The starting design is a nanobody against a MarR-family transcriptional regulator from Bacillota, and it sits on a mostly helical face of the target.

Target sequence: MDNTKEIDNIDKRYHVFGMLFLLSNKLEALGNNFLGELTTKQWFFMLILMNFFKEPPTLSELALEIGTSHQNAKQIAIKLEEKGFLVVKKDTKDKRVLRLTPTNKIEKYVKLRKDKDHFFIEKFFNVLTKEEVKNIYESFTKLLDNIKVIENKFL

Starting nanobody: QVQLQESGGGLVQPGGSLRLSCAASGRTSGRYIGSWFRQAPGKEREFVAVAQNMFGYTFYADSVQGRFTVSRDDAKNTVYLQMNSLKPEDTAVYYCAILALDRSLRPEVYWGQGTQVTVSS

Structure prediction before any mutation:
């Protein structure tokens, strides 16, 4: 039994790594049917835009935080602008640079979604204890920090 | 480094109102998320309200729903708690908690010193 736990521990890092991609894909597919007006990628784009920048970010800054290419971020931003969720403007100092500002439509969307989104979050996490959620949160934070270290070392 | 300045506590009669405020200052790359907790004597600290969490949702504990309103002033980095229809059960030390988001999704949590709210006749 103890040897089984040690062997399981060695394998779990590889399984957890694969599970990150599987969860991401399954959650994206769910969100595309659940989030109404927004696709999952569009919703996540707005989440990062709303929370990670005090000032309107550049498209490149947002693409970096999302972990996607500049071109893919641009395609998402164009769709969100067409839907009225953000405004894309050229930077006043460097017109090659695009800046993104959310509109009030995201606040209206969030108000309409509150009950449905909260219910999903409760159901998704109800199989975990509060301590398990905390441990996942702390572990993911460490891994996200370490990606920056890895990028610096291998780029 | 984020610094907090809380104000607005005091003694009030049942049915009365108070407004708490919590101003955050300092540098962070992302948005501040302001929330309120309280701790009654002999009890654990409990959640009261959060103004526009990471998903943009405002939540209230069931015990205060409909009586308390949390709000924010982004220009002042200040979160407010308007407490109406106060009851003796609301007597507690109220704490501001500020989550300072950064680009690594790692929240830096800053707690205020607490302000006493006492509801009695």
């Amino acid at each position: 039994m103890d040897n089984t736990k040690e062997i399981d521990n060695i394998d779990k890092r590889y399984h957890v790594f694969g599970m990150l991609f599987l969860l991401s894909n399954k959650l994206e597919a769910l969100g595309n049917n659940f989030l109404g007006e927004l696709t999952t990628k569009q919703w996540f784009f707005m989440l990062i835009l709303m929370n990670f920048f005090k000032e309107p970010p550049t498209l490149s800054e947002l693409a970096l935080e999302i972990g996607t290419s500049h071109q893919n971020a641009k395609q998402i931003a164009i769709k969100l602008e067409e839907k009225g969720f953000l405004v894309v403007k050229k930077d006043t100092k460097d017109k090659r640079v695009l800046r993104l500002t959310p509109t009030n439509k995201i606040e209206k969307y969030v108000k309409l979604r509150k009950d449905k989104d909260h219910f999903f979050i409760e159901k998704f996490f109800n199989v975990l204890t509060k301590e398990e959620v905390k441990n996942i949160y702390e572990s993911f934070t460490k891994l996200l920090d370490n990606i920056k270290v890895i990028e610096n070392k291998f780029l | 480094q984020v610094q907090l300045q809380e104000s607005g506590g005091g003694l009030v009669q049942p049915g009365g109102s108070l407004r708490l405020s919590c101003a955050a200052s300092g540098r962070t790359s992302g948005r501040y998320i302001g929330s309120w907790f309280r701790q009654a004597p002999g009890k654990e600290r409990e959640f009261v309200a959060v103004a526009q969490n990471m998903f943009g949702y405002t939540f209230y504990a069931d015990s205060v729903q409909g009586r308390f309103t949390v709000s924010r002033d982004d220009a002042k980095n200040t979160v407010y708690l308007q407490m109406n229809s106060l009851k003796p059960e609301d007597t507690a030390v109220y704490y501001c908690a500020i989550l300072a988001l950064d680009r690594s999704l790692r929240p830096e949590v800053y707690w205020g010193q607490g302000t006493q709210v006492t509801v009695s006749s």

Numbering runs sequentially along each chain, without an antibody scheme. All structures and binding outcomes here are computed, and none is measured.

In CDR1, T28, S29 and R31 hydrogen-bond to target K54 and N51. In CDR2, M54 and F55 cover a hydrophobic patch of target W43, L47, F52 and I121, while Y57, T58 and F59 lie along the target helix spanning V110 to H118. CDR3 sets L101 against target N51, R103 against F53 and E65, and L105 against F52, with R106 and P107 reaching Y137, T141 and D145.

## Candidate 1: S104->Q

S104->Q leaves predicted affinity about the same. The CDR3 serine only grazes target L144, D145 and K148. Glutamine packs against K148, but binder R106 also ends up near that lysine, and the like charges may offset any gain.

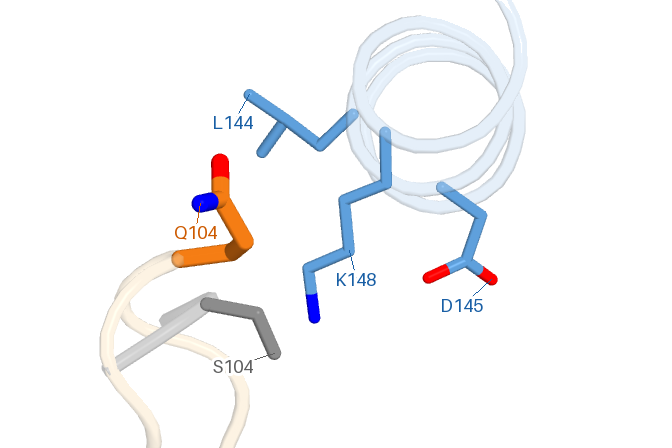
S104->Q near target L144, D145 and K148, with the old side chain gray, the new one orange and target residues blue. Throughout, dashed lines are the polar contacts of just the one model drawn; the text follows the consensus of the predictions, so the two can differ.

## Candidate 2: S104->G

With S104->G, predicted affinity rises. Glycine trades the serine's marginal contacts for a faint one with target F52. Elsewhere, binder T28 loses its hydrogen bond to K54, and F55 and R103 lose their packing on I121 and F53. These contacts do not explain the gain, though glycine's backbone freedom may help CDR3 settle. This becomes the working design.

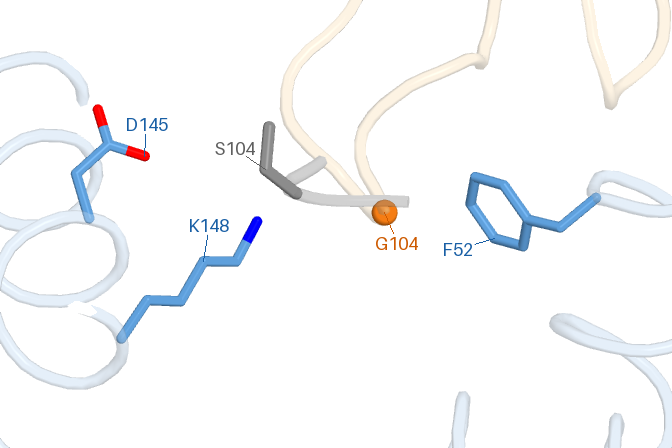
S104->G with target F52, D145 and K148.

## Candidate 3: F55->G

Predicted affinity is far lower with F55->G. The CDR2 phenylalanine packs against target W43, and without its side chain the nanobody has no reliable modelled placement. The ring probably serves as a hydrophobic anchor.

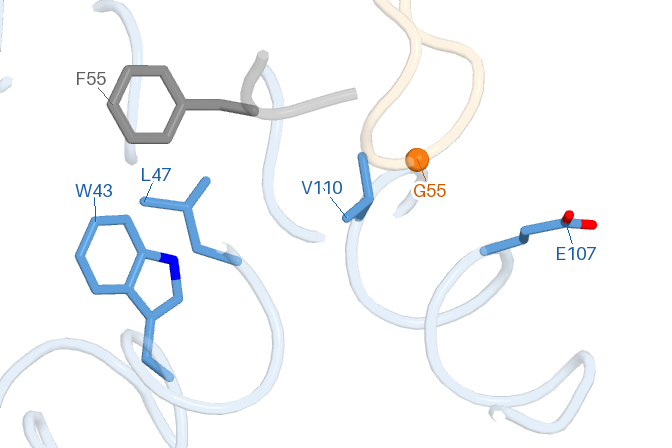
F55->G, laid onto the earlier design's pose, with target W43, L47, E107 and V110.

## Candidate 4: R106->S

R106->S makes little difference to predicted affinity. In CDR3, serine keeps the packing on target T141 but gives up the salt bridge to D145, while binder F55 regains I121. The bridge appears dispensable, but the working design keeps arginine.

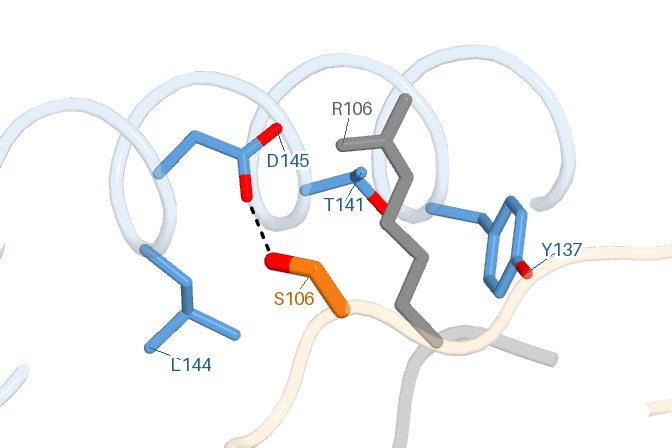
R106->S with target Y137, T141, L144 and D145.

## Candidate 5: L105->F

L105->F is computed to be roughly neutral. The CDR3 leucine packs only on target F52, whereas phenylalanine also reaches F44, L47 and I48, and binder F55 again meets I121. The patch evidently has room for a ring, yet the extra contact brings no clear benefit and the mutation is set aside.

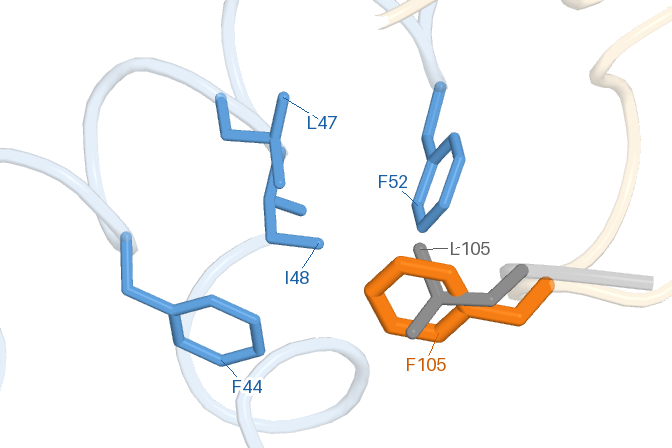
L105->F with target F44, L47, I48 and F52.

## Candidate 6: Y32->E

Predicted affinity holds steady with Y32->E. The CDR1 tyrosine just brushes target K54. Glutamate forms a salt bridge with that lysine, and binder T28 hydrogen-bonds to it as well. These bonds may do little more than replace contacts with water, and Y32 stays.

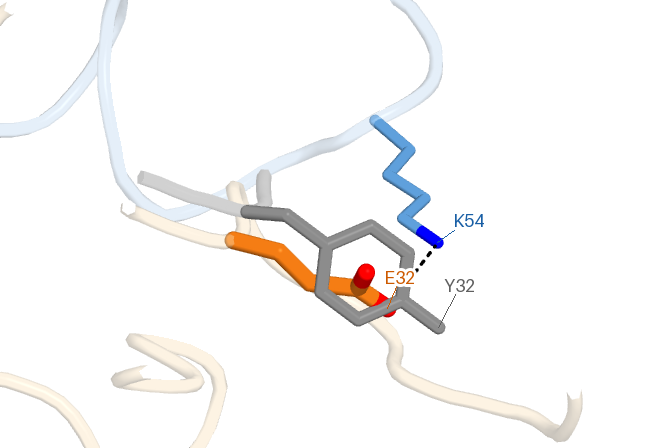
Y32->E beside target K54.

## Candidate 7: G26->K

G26->K is expected neither to help nor to hurt. This CDR1 glycine is at the fringe of target K54, and lysine finds no lasting partner. Binder F55 picks up I121 and the G104 backbone bonds to E65, but the working design is unchanged.

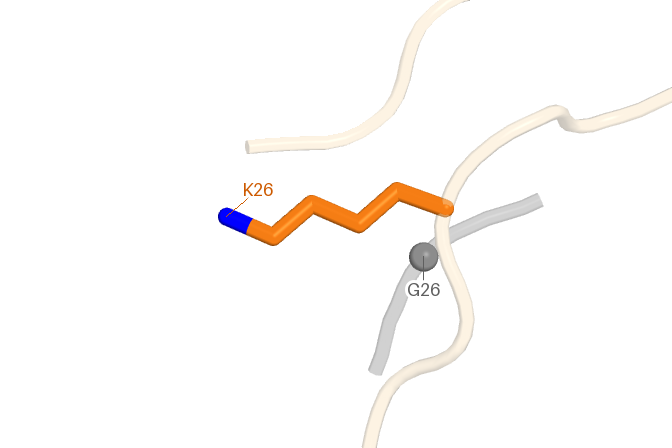
G26->K, with no target residue close enough to be drawn.

## Candidate 8: G30->I/L101->F

The pair G30->I/L101->F is computed to be unfavorable. G30 in CDR1 lies lightly against target N51 through K54, and L101 in CDR3 packs on N51 and F52. The variant's placement is uncertain. Added bulk could crowd this shared stretch, but neither mutation can be singled out.

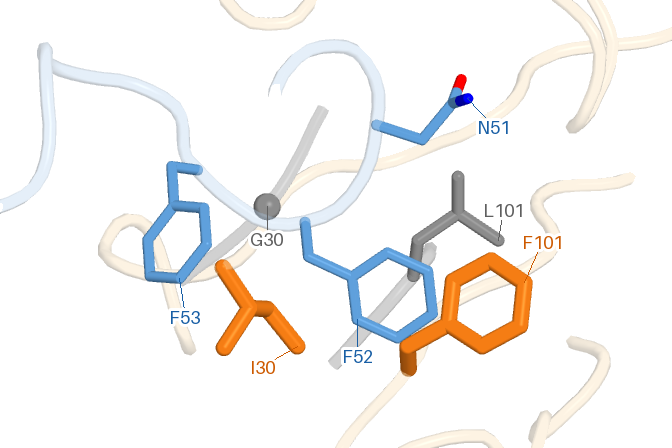
G30->I/L101->F with target N51, F52 and F53.

## Candidate 9: Y57->R

Predicted affinity falls sharply with Y57->R. The CDR2 tyrosine packs on target V110, K114 and D117 and hydrogen-bonds to D117. Arginine might in principle pair with that aspartate, but no dependable pose emerges. Losing the ring and bringing a positive charge beside K114 are both plausible causes.

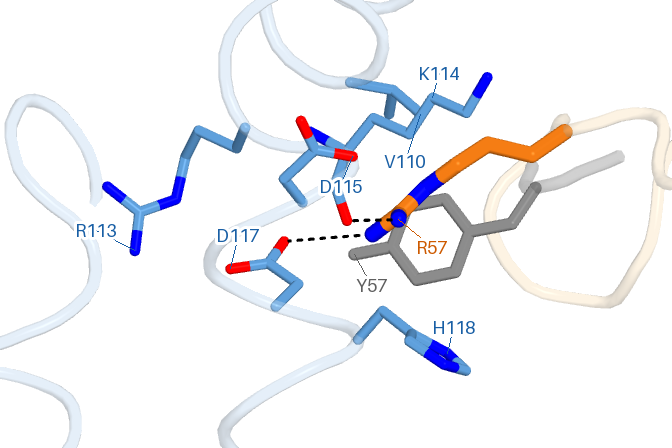
Y57->R with target V110, R113, K114, D115, D117 and H118.

## Candidate 10: S29->L/L101->E

S29->L/L101->E is expected to hurt badly. S29 in CDR1 makes a backbone-to-backbone hydrogen bond with target K54, L101 packs on N51 and F52, and the variant cannot be placed with confidence. Burying a carboxylate against F52 would likely be costly, although the leucine at 29 may also contribute.

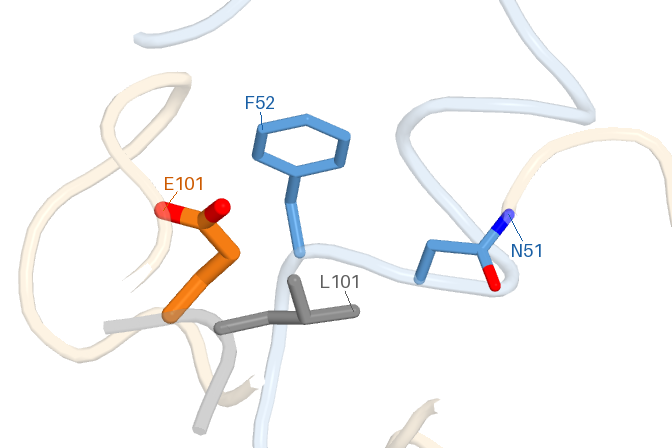
L101->E, one of the two mutations, with target N51 and F52.

## Candidate 11: F59->N

F59->N gives a much lower predicted affinity. The CDR2 phenylalanine rests on target K114 and H118, and with asparagine the pose becomes unreliable. A small polar amide probably cannot replace a broad ring lying against a histidine and the hydrocarbon stem of a lysine.

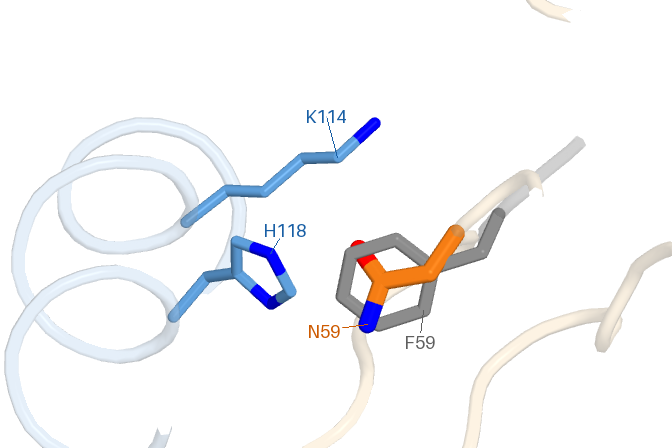
F59->N with target K114 and H118.

## Candidate 12: Y32->R

With Y32->R, predicted affinity barely moves. Arginine replaces the tyrosine's slight contact with a positive charge near target K54, while binder R103 gains packing and a salt bridge with E65. Since either charge is tolerated, position 32 seems peripheral. The working design keeps tyrosine.

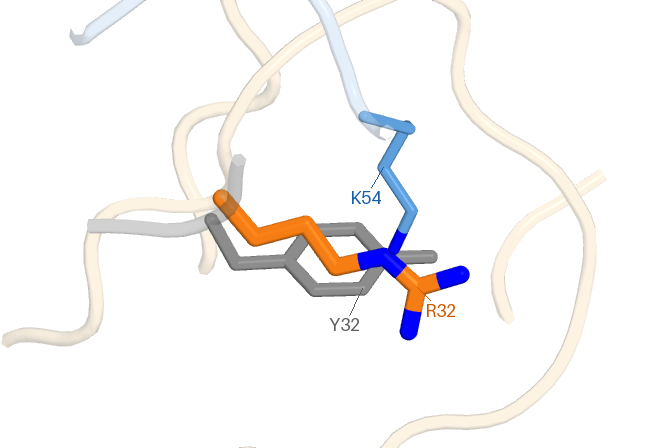
Y32->R beside target K54.

## Candidate 13: S29->R/L105->F

Predicted affinity is higher with S29->R/L105->F. R29 retains the backbone bond to target K54 and adds packing on F53 and a salt bridge to E65, which suits arginine's long stem and charged tip. F105 again spreads over F44, L47, I48 and F52. Binder F55 regains I121, M54 loses L47, and R106 moves close to the like-charged K148.

L105->F alone was neutral, so the gain appears to need R29, either by itself or together with the ring. Both mutations enter the working design.

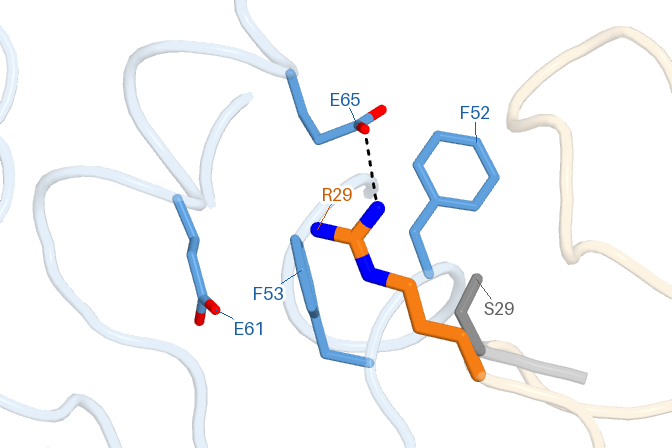
S29->R, one of the two mutations, with target F52, F53, E61 and E65.

## Candidate 14: M54->F

M54->F has no clear effect on predicted affinity. Like the CDR2 methionine, phenylalanine packs on target F52 and bonds to N51 through its backbone, and it adds packing on L47 and N51. However, binder F105 loses L47, so the two rings may compete for the same surface. R103 also loses a salt bridge to D145, and R106 moves away from K148. Methionine stays.

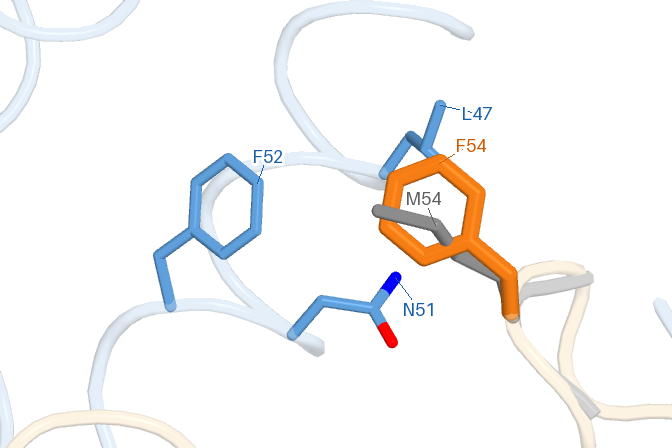
M54->F with target L47, N51 and F52.

## Candidate 15: Y57->F

Y57->F is computed to be favorable. Removing the hydroxyl costs the hydrogen bond to target D117, but the ring still packs on V110, K114 and D117 and now reaches H118. Binder R103 loses its bridge to D145. Together with the arginine result, this suggests that the site rewards an uncharged aromatic face more than a polar partner for D117. F57 joins the working design.

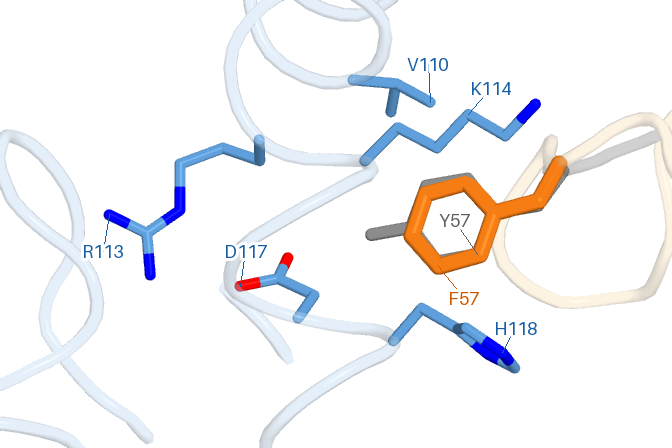
Y57->F with target V110, R113, K114, D117 and H118.

## Candidate 16: N53->W/L101->Y

With N53->W/L101->Y, predicted affinity drops steeply. N53 in CDR2 has no consistent target contact, while L101 packs on target N51 and F52. No convincing pose is found for the variant. Tyrosine may be too large for the leucine's place, or tryptophan may distort CDR2, and the two effects cannot be separated.

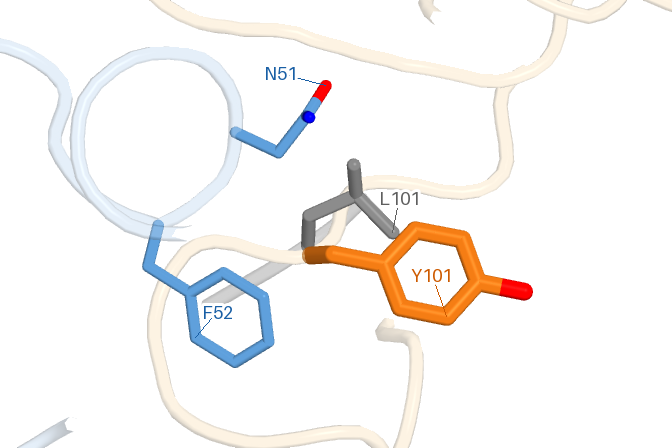
L101->Y, one of the two mutations, with target N51 and F52.

## Candidate 17: R29->P/L101->F

R29->P/L101->F is computed to be strongly unfavorable. R29 had hydrogen-bonded to the backbones of target F52 and K54, packed on F53 and paired with E65. Proline, which has neither a backbone NH nor a charge, merely skims K54. F101 makes only faint contact with N51 and F52, where leucine packed. Binder R31 loses its packing on N51, though R103 gains some on E65. Both sites lose contacts, so either mutation or both could be responsible.

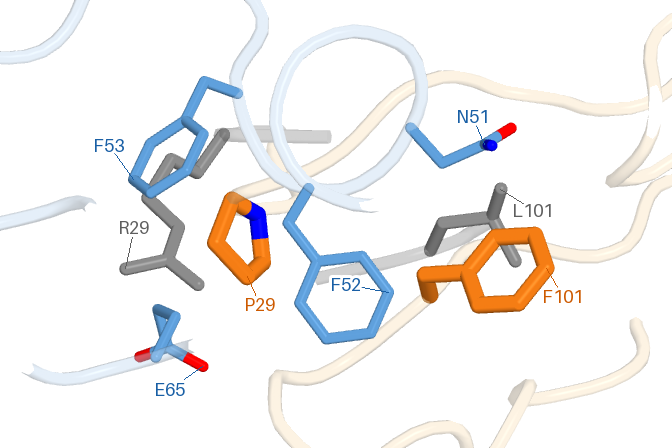
R29->P/L101->F with target N51, F52, F53 and E65.

## Candidate 18: Y32->W

Predicted affinity is essentially unchanged by Y32->W. Tyrosine has no stable target contact in this background, and tryptophan only just reaches target K54, while binder R29 loses its packing on F53. The result again suggests a peripheral position, and the mutation is not kept.

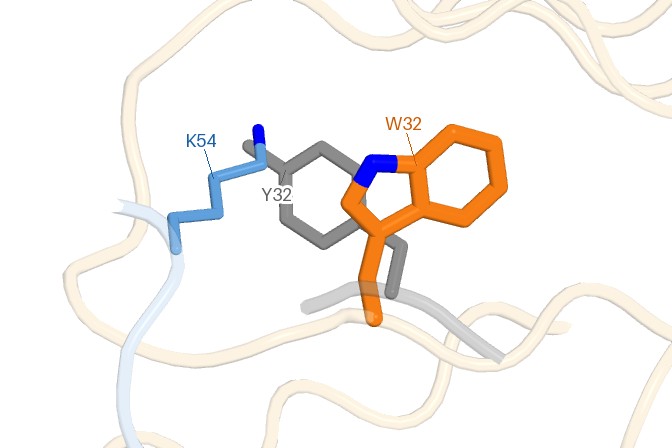
Y32->W beside target K54.

## What the target wants

The best design carries S29->R/Y57->F/S104->G/L105->F. Its predicted affinity is far higher than that of the start, and its modelled interface is moderately confident.

Final nanobody: QVQLQESGGGLVQPGGSLRLSCAASGRTRGRYIGSWFRQAPGKEREFVAVAQNMFGFTFYADSVQGRFTVSRDDAKNTVYLQMNSLKPEDTAVYYCAILALDRGFRPEVYWGQGTQVTVSS

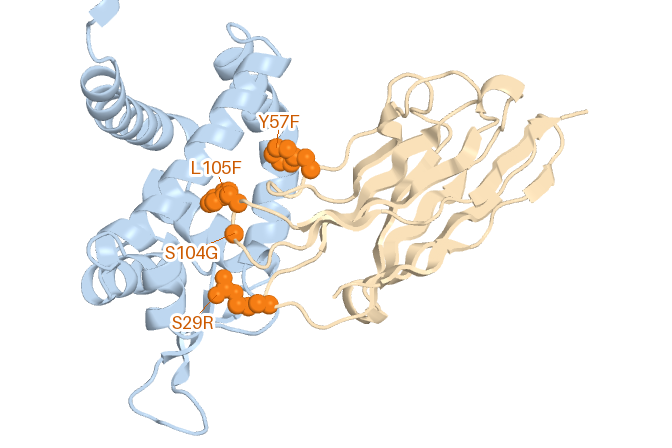
The whole final complex, with the target pale blue, the binder pale orange and side chains that differ from the start as orange spheres.

The predictions favor aromatic side chains in CDR2: binder F55 on target W43, L47 and I121, and F57 and F59 along the helix bearing K114 and H118. The neighboring hydrophobic patch around target F52 accepts methionine or phenylalanine at binder 54 and leucine or phenylalanine at 105.

Along target N51 to K54, binder R29 and R31 supply backbone hydrogen bonds. Arginine at 29, which also reaches target E65, is favored in the company of F105. Glycine is preferred at 104. Leucine is the safest choice at 101, since every variant replacing it has lower predicted affinity, although each also carries a second mutation.

The predictions argue against trading the CDR2 rings for tiny, polar or charged residues, and more tentatively against proline at 29 or extra bulk around 30 and 101. They show little to gain from the substitutions tried at binder 26, 32 and 106, even where a salt bridge is at stake.